Substitutions in a minibinder against a flavin reductase

The surface covered by the binder lay on the reductase component of 4-hydroxyphenylacetate 3-monooxygenase from Pseudomonadota. It ran from largely nonpolar strands, across several loops, to a helix bearing both acidic and basic side chains. The binder was a 92-residue protein of four helices. All structures and binding effects described here were predicted by computation, and none was measured.

Target sequence: MQVDEQRLRFRDAMASLAAAVNIVTTAGHAGRCGITATAVCSVTDTPPSVMVCINANSAMNPVFQGNGRLCINVLNHEQELMARHFAGMTGMAMEERFHQPCWQNGPLGQPVLNGALAGLEGEISEVQTIGTHLVYLVAIKILFLARMGMA

Starting binder sequence: DEEARRRQLERLIGFARRQLELQIAMVRAFLPNTEKGRQLIAQAEQGYERRVERLREAGLPPEELEELIDAADDEEAAFAILELEARRILES

Backbone model:
Amino acid sequence: MQVDEQRLRFRDAMASLAAAVNIVTTAGHAGRCGITATAVCSVTDTPPSVMVCINANSAMNPVFQGNGRLCINVLNHEQELMARHFAGMTGMAMEERFHQPCWQNGPLGQPVLNGALAGLEGEISEVQTIGTHLVYLVAIKILFLARMGMA
Amino acid sequence: DEEARRRQLERLIGFARRQLELQIAMVRAFLPNTEKGRQLIAQAEQGYERRVERLREAGLPPEELEELIDAADDEEAAFAILELEARRILES
Repeated sequence: MQVDEQRLRFRDAMASLAAAVNIVTTAGHAGRCGITATAVCSVTDTPPSVMVCINANSAMNPVFQGNGRLCINVLNHEQELMARHFAGMTGMAMEERFHQPCWQNGPLGQPVLNGALAGLEGEISEVQTIGTHLVYLVAIKILFLARMGMA
Repeated sequence: DEEARRRQLERLIGFARRQLELQIAMVRAFLPNTEKGRQLIAQAEQGYERRVERLREAGLPPEELEELIDAADDEEAAFAILELEARRILES
């Protein structure tokens, strides 16, 4: 029952992930940061796993790798301003972007966005360089789903 | 003005294609020569086609793309914002 429920919840989150805009966040001893991204892809639901791509030139890569954990926050259309903040388009320093009450830490200590379509907290299991990007394979441990019919 | 819109759309489609190529490369790196990998690639290709359709239908202003690219931490973040804008326009 529990495992089947987790797989079904993961599949629901993956349906939201297709063509989604996300904020990928990390927190830990290496620091706290986040980036607006679309290069997130489901790998499998047994066990729940996703891939996340970050430009290899990004200064955030050592933070993600040092922390070894992250959250993928799947945005709804009402969260455009937050996406602009984490794209660097509103002049906010990284610390200021998290000074909004909509950010809370999940069970793995990663920043989770309240009100997002889905939140996927996980642990980085592999990192590979592919062309101009680092690709992170992430084992998803905690799922947060928006309630259906919230309109 | 029409020419500017066409050039911006071509740039957006180019970016969407690079994202598709990245998705395919990711699947091949972690799931080479598997039926699951082939399914994920097919799904990525379908997602790309829907993305392009959305960008064509939304008709994003050319000035918005230029301003976003200039302001963003990187080009990929700017295109992510434009994807949100396109969805918002089509849903309204």

In the starting model, L22, M26 and F30 of the binder's first helix covered a strand patch that included target M51, C53 and V135. The fourth helix lay against target E80, R84 and A87. Just before that helix, binder D73 made a backbone hydrogen bond with target A87 and a salt bridge with target R97.

The first candidate combined M26I and A29W in the first helix with the loop substitutions D73F and D74W, and was predicted to be a severely impaired binder. It could not be placed reliably on the target. Removing the charge paired with target R97, or crowding the strands with tryptophan, may have contributed, but the effects were not separable.

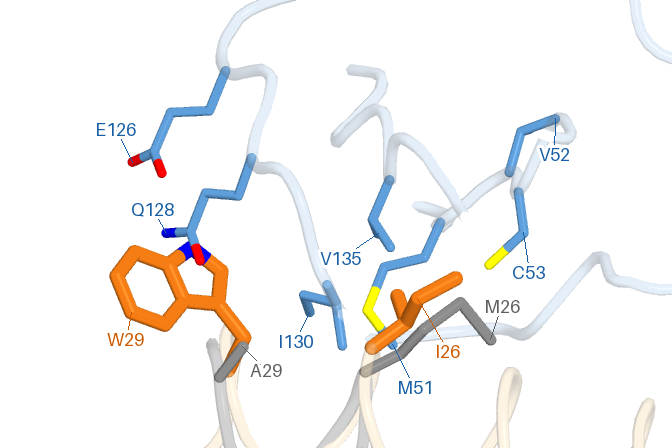
M26I and A29W on the earlier pose near target M51, Q128, I130 and V135, with old side chains gray, new ones orange and target residues blue. Each close-up shows one of several predicted models, with close polar atoms joined by dashes; some don't hold up in repeat predictions, and the text doesn't count them.

With I81A alone, in the fourth helix, predicted affinity improved greatly. Isoleucine had touched target A83, R84, A87 and M89, and alanine kept all but A87. Binder A77, L82 and L84 gained contacts with target I35, M89 and L75, respectively, although binder A71 left target M89 and binder R88 lost its salt bridge to target E80. The smaller side chain probably let the whole helix settle more closely. This became the best design so far.

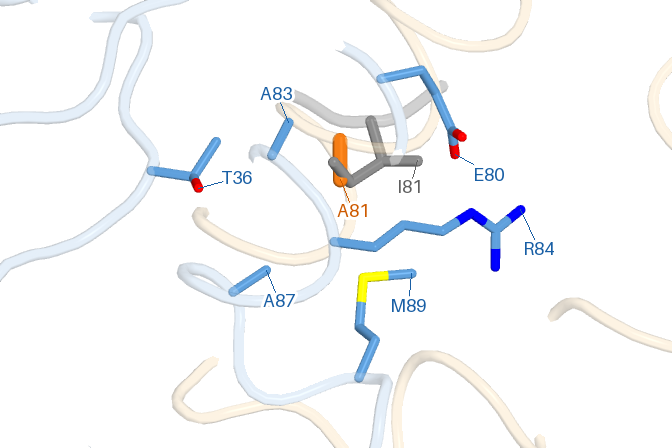
I81A with target A83, R84, A87 and M89.

Applied to that design, Q23S and F30V in the first helix and A78G in the fourth were predicted to be highly detrimental to binding, and no dependable pose emerged. Binder F30 had covered target M51, Q128, I130 and V135, while binder A78 had met target M89 and binder Q23 was peripheral. Valine may have been too short for the patch, and glycine may have destabilized the helix.

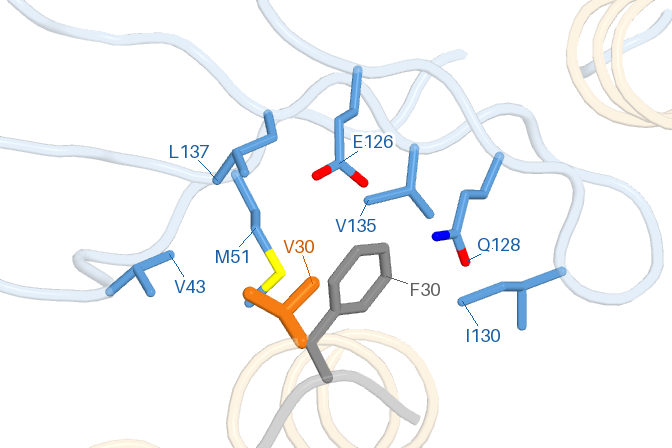
F30V on the earlier pose near target M51, Q128, I130 and V135.

The single substitution R88Q, late in the fourth helix, greatly loosened modelled binding and left the binder's placement uncertain. The arginine had only grazed target H77 and E80, so its contacts did not explain so large an effect.

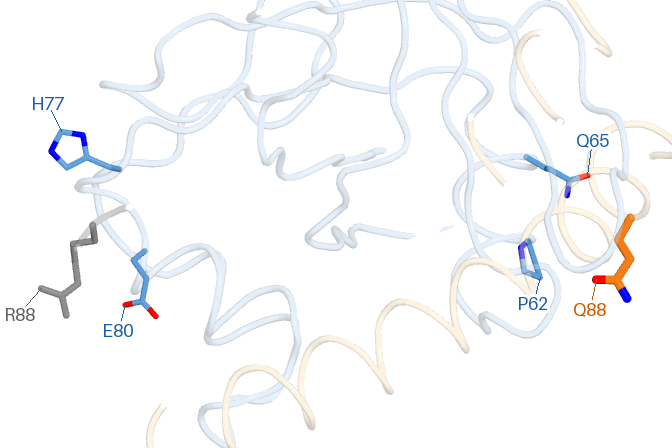
R88Q on the earlier pose near target H77 and E80.

Introduced into the second helix, R51I produced a large loss in predicted binding. Arginine had lightly touched target A18, A19, A20 and T38, whereas isoleucine made no lasting contact. Binder L40 also lost target S42, and binder A81 lost target M89. A long, positively charged side chain may have suited this edge better than a short, branched, nonpolar one.

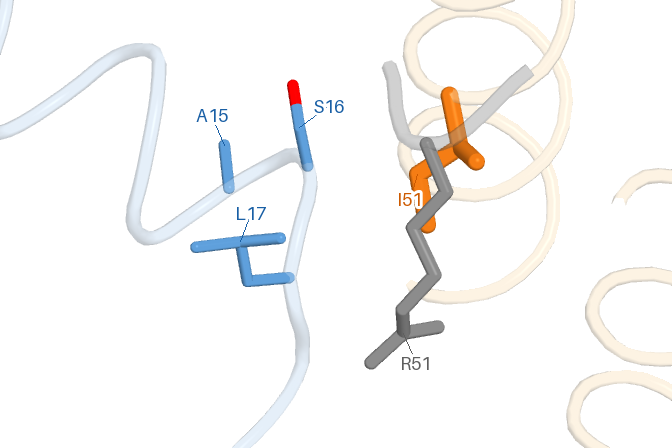
R51I near target A15, S16 and L17, with the old binder laid onto the new pose.

The candidate carrying A29V, L68F and E85I, in the first, third and fourth helices, was computed to bind more weakly than the best design so far. Valine packed against target I130, and phenylalanine kept leucine's contact with target M89. Isoleucine removed a like charge beside target E80 and also reached target R84. These apparently favorable contacts did not account for the decline.

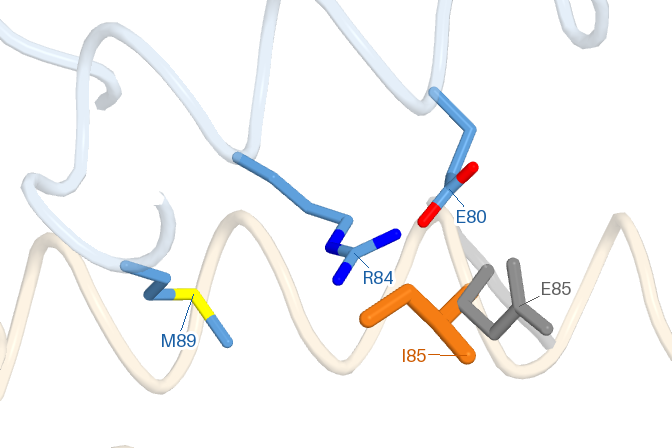
E85I with target E80, R84 and M89.

For L68F together with D73N and A80L, the predicted verdict was a greatly impaired binder, without a credible pose. Asparagine removed the loop's charge opposite target R97, and leucine added bulk where the fourth helix had rested an alanine on target T36 and A37. Since L68F had been compatible with a pose in the preceding candidate, these two were the likelier causes.

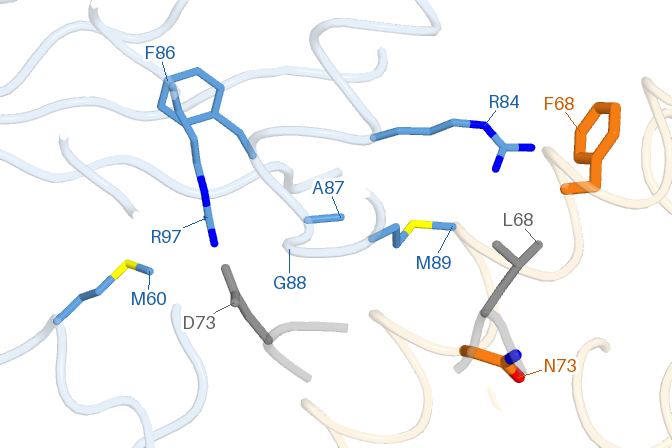
D73N and L68F on the earlier pose near target A87, M89 and R97.

With F30L, L40I, R51E and L84I, computed affinity was severely compromised, and the binder adopted a different pose. Its residue 30 left the strand patch for target M14 and A15, and residue 40 moved from target S42 to A15. Residue 84 exchanged target V21, L75, H77 and E80 for I130, while the new glutamate found no steady partner. The rearrangement could not be assigned to any one substitution.

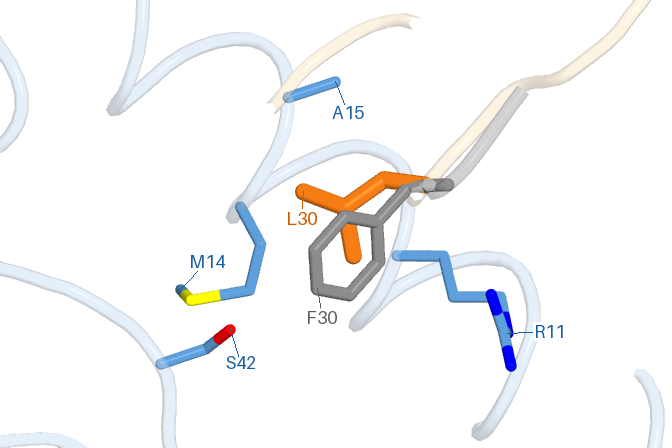
F30L near target R11, M14 and A15, with the old binder laid onto the new pose.

Applied together, A29K in the first helix and L84M and R87I in the fourth were predicted to benefit binding. Lysine lay along target Q128 and I130, where alanine had scarcely reached I130. Methionine retained leucine's partners and added target A83, perhaps because its flexible chain fitted the site better. Binder position 87 traded a hydrogen bond to the target A19 backbone for packing on target H77, and binder R54 now bonded to that backbone. All three were carried forward with I81A in the best design so far.

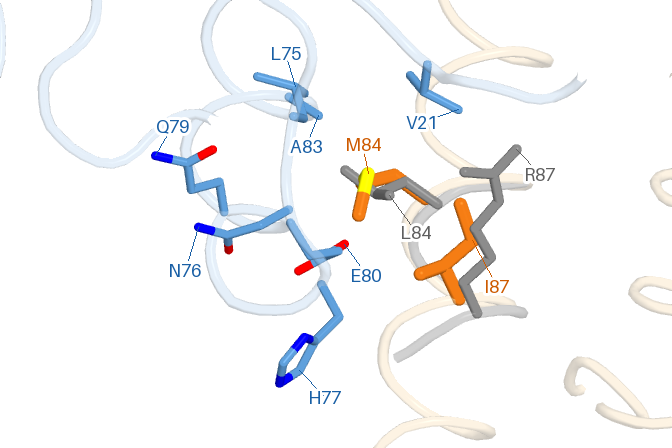
L84M and R87I with target V21, L75, H77, E80 and A83.

Built into this new background, A25E, A71V, D73E and A78S sharply loosened predicted binding, and no trustworthy complex was obtained. The three alanines had made only glancing contacts, near target I130, G88, and A87 and M89, respectively. Glutamate preserved the charge at binder position 73 but lengthened the side chain, possibly disturbing the pairing with target R97. Larger groups at the alanine sites could equally have been responsible.

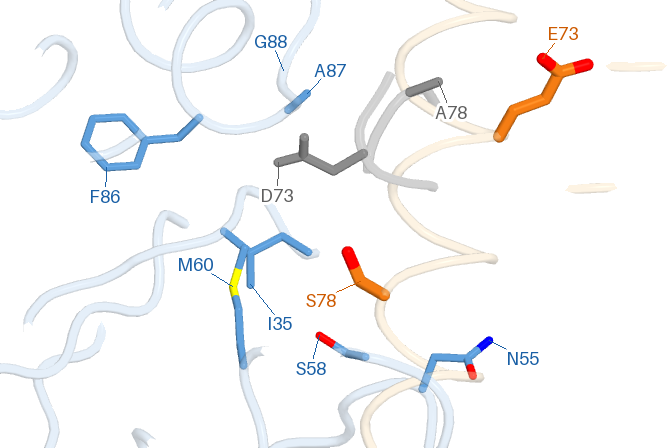
D73E and A78S on the earlier pose near target M60, F86, A87 and G88.

Introducing L22V, E67R and E91S produced a loss in modelled binding. In the first helix, valine still touched target C53 and H133, and position 67 in the third had no steady partner before or after. Serine gave up the fourth-helix glutamate's packing on target H77. Despite new first-helix contacts with target A39, binder R54 lost its hydrogen bond and binder K29 left target I130, suggesting a less favorable seating.

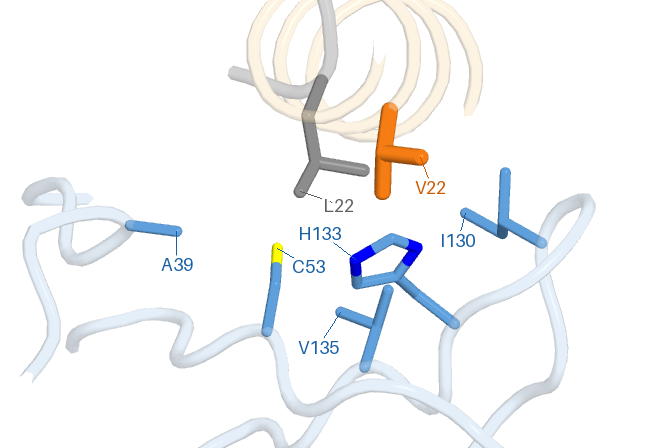
L22V with target A39, C53 and H133.

The candidate with Q43E and R50L in the second helix and E76D and R88S in the fourth was predicted to be a stronger binder. Binder position 43 remained marginal, and position 50 eased away from target A19. Aspartate kept the hydrogen bond to target H133 without glutamate's packing. Serine stayed against target E80 and added a hydrogen bond to the target H77 backbone, while binder E85 gained a salt bridge with target R84. These polar contacts may have supplied the gain, although no substitution was isolated. All four entered the best design so far.

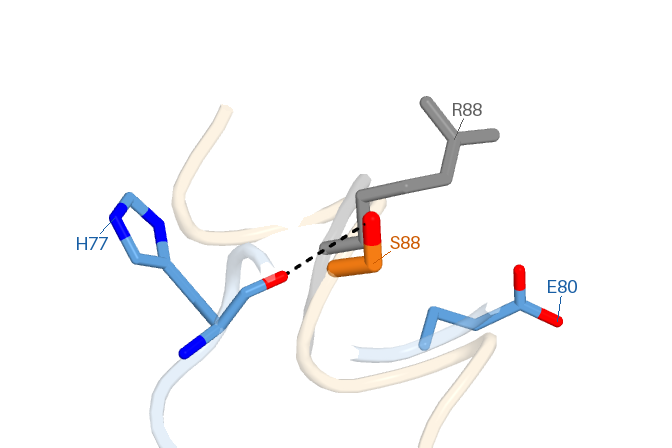
R88S with target H77 and E80.

For F15I, R51M, E83S and M84L, the prediction was a much impaired binder. Binder position 15 lost its faint contact with target T38, position 51 shifted from target A19 to L17, and position 83 remained peripheral. Leucine at 84 no longer reached target H77 or A83, and the salt bridge from binder E63 to target R84 disappeared. The result was consistent with the earlier cost of replacing binder R51, though the other changes may have shared in it.

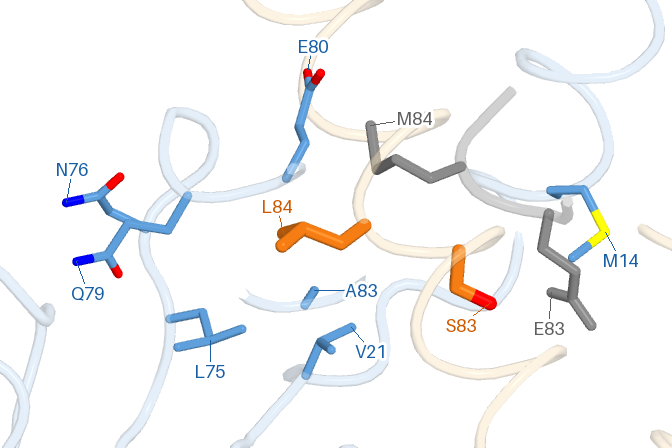
M84L and E83S near target V21, L75 and E80, with the old binder laid onto the new pose.

With A44L in the second helix and L68I and A71T in the third, predicted affinity was essentially unaltered. Leucine brushed target C41 in place of A18, isoleucine maintained the contact with target M89, and threonine joined it there. Binder R51 gained hydrogen bonds to the target backbone at A19 and A20, perhaps offset by losses that included binder E63's salt bridge. The substitutions were not retained.

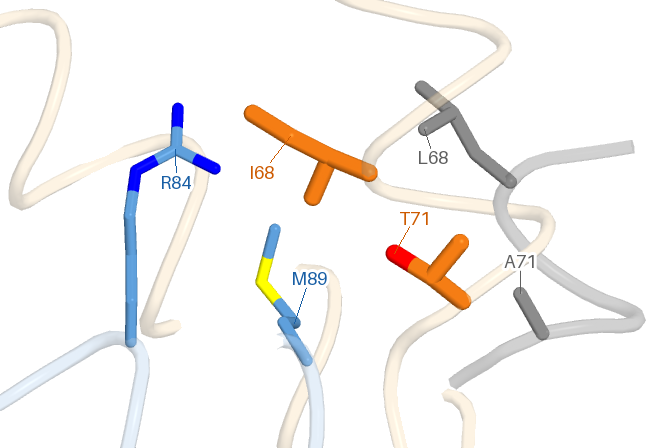
L68I and A71T near target R84 and M89, with the old binder laid onto the new pose.

Applied to the best design so far, L22Q in the first helix, L40W in the second, and A77S and M84T in the fourth were predicted to be highly detrimental to binding, and the complex could not be modelled with confidence. Binder L22 had rested on target C53 and H133, binder A77 on target I35 and A87, and binder M84 on target V21, L75, H77, E80 and A83. Polar replacements may have weakened this packing, while tryptophan may have been too bulky where leucine had met target S42 and V43. No single cause could be identified.

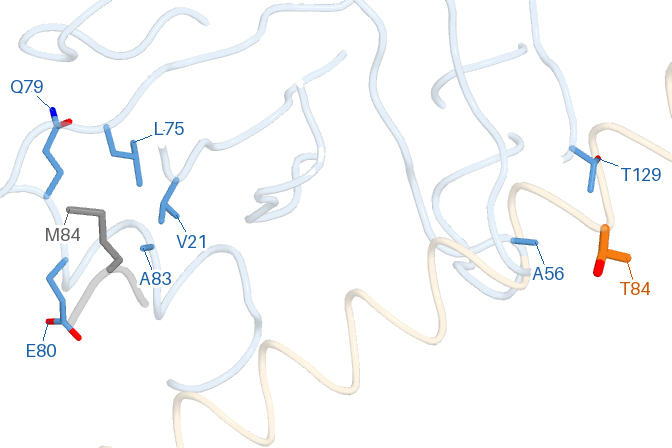
M84T on the earlier pose near target V21, L75, E80 and A83.

Introduced alone, A71T roughly preserved predicted binding and was not kept. Threonine, like alanine, merely skimmed target G88, suggesting room for a modest change at this end of the third helix.

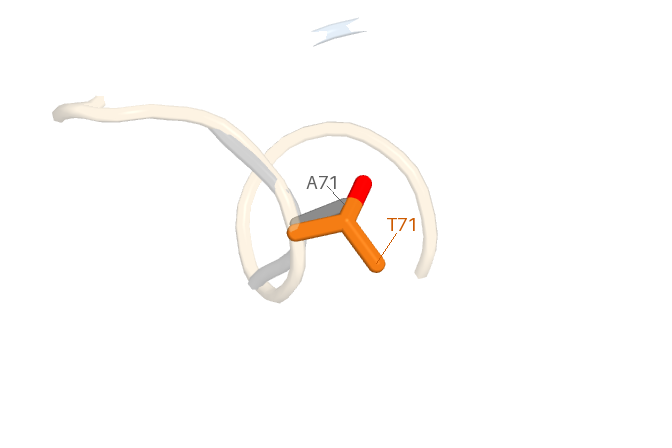
A71T, with no target residue close enough to be drawn.

The best design overall therefore carried A29K, Q43E, R50L, E76D, I81A, L84M, R87I and R88S. Its interface was modelled with confidence, and its predicted binding was far better than that of the starting design.

Final binder sequence: DEEARRRQLERLIGFARRQLELQIAMVRKFLPNTEKGRQLIAEAEQGYELRVERLREAGLPPEELEELIDAADDEDAAFAALEMEAISILES

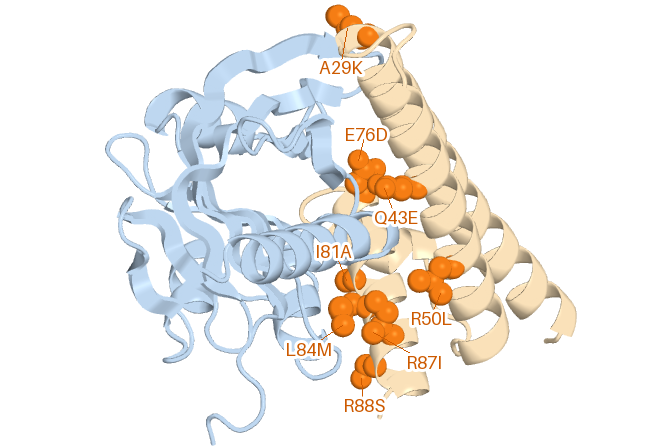
The final complex, with the target pale blue, the binder pale orange and side chains that differ from the start as orange spheres.

For this target, the predictions favored a closely seated fourth helix with small side chains facing the surface. The firmest evidence was for alanine at binder position 81, against target R84 and M89, beside the alanines retained at 77 and 80. Methionine at 84 near target V21 and L75, isoleucine at 87 on target H77, and short hydrogen-bonding residues at 76 and 88 completed this face, though each was favored only as part of a group. The first helix supplied nonpolar L22, M26 and F30 to the target strands, with K29 alongside target Q128 and I130. The favored designs also kept binder D73 opposite target R97, a nonpolar residue at 68 on target M89, and arginines at 51 and 54 near target A19.

The clearest choices to avoid, according to the predictions, were isoleucine at binder positions 81 or 51 and glutamine at 88. Combinations that altered binder L22, F30 or D73, or enlarged A77 or A80, also fared poorly. Lightly contacting residues were not necessarily free to change, and added nonpolar contact did not by itself ensure better predicted binding.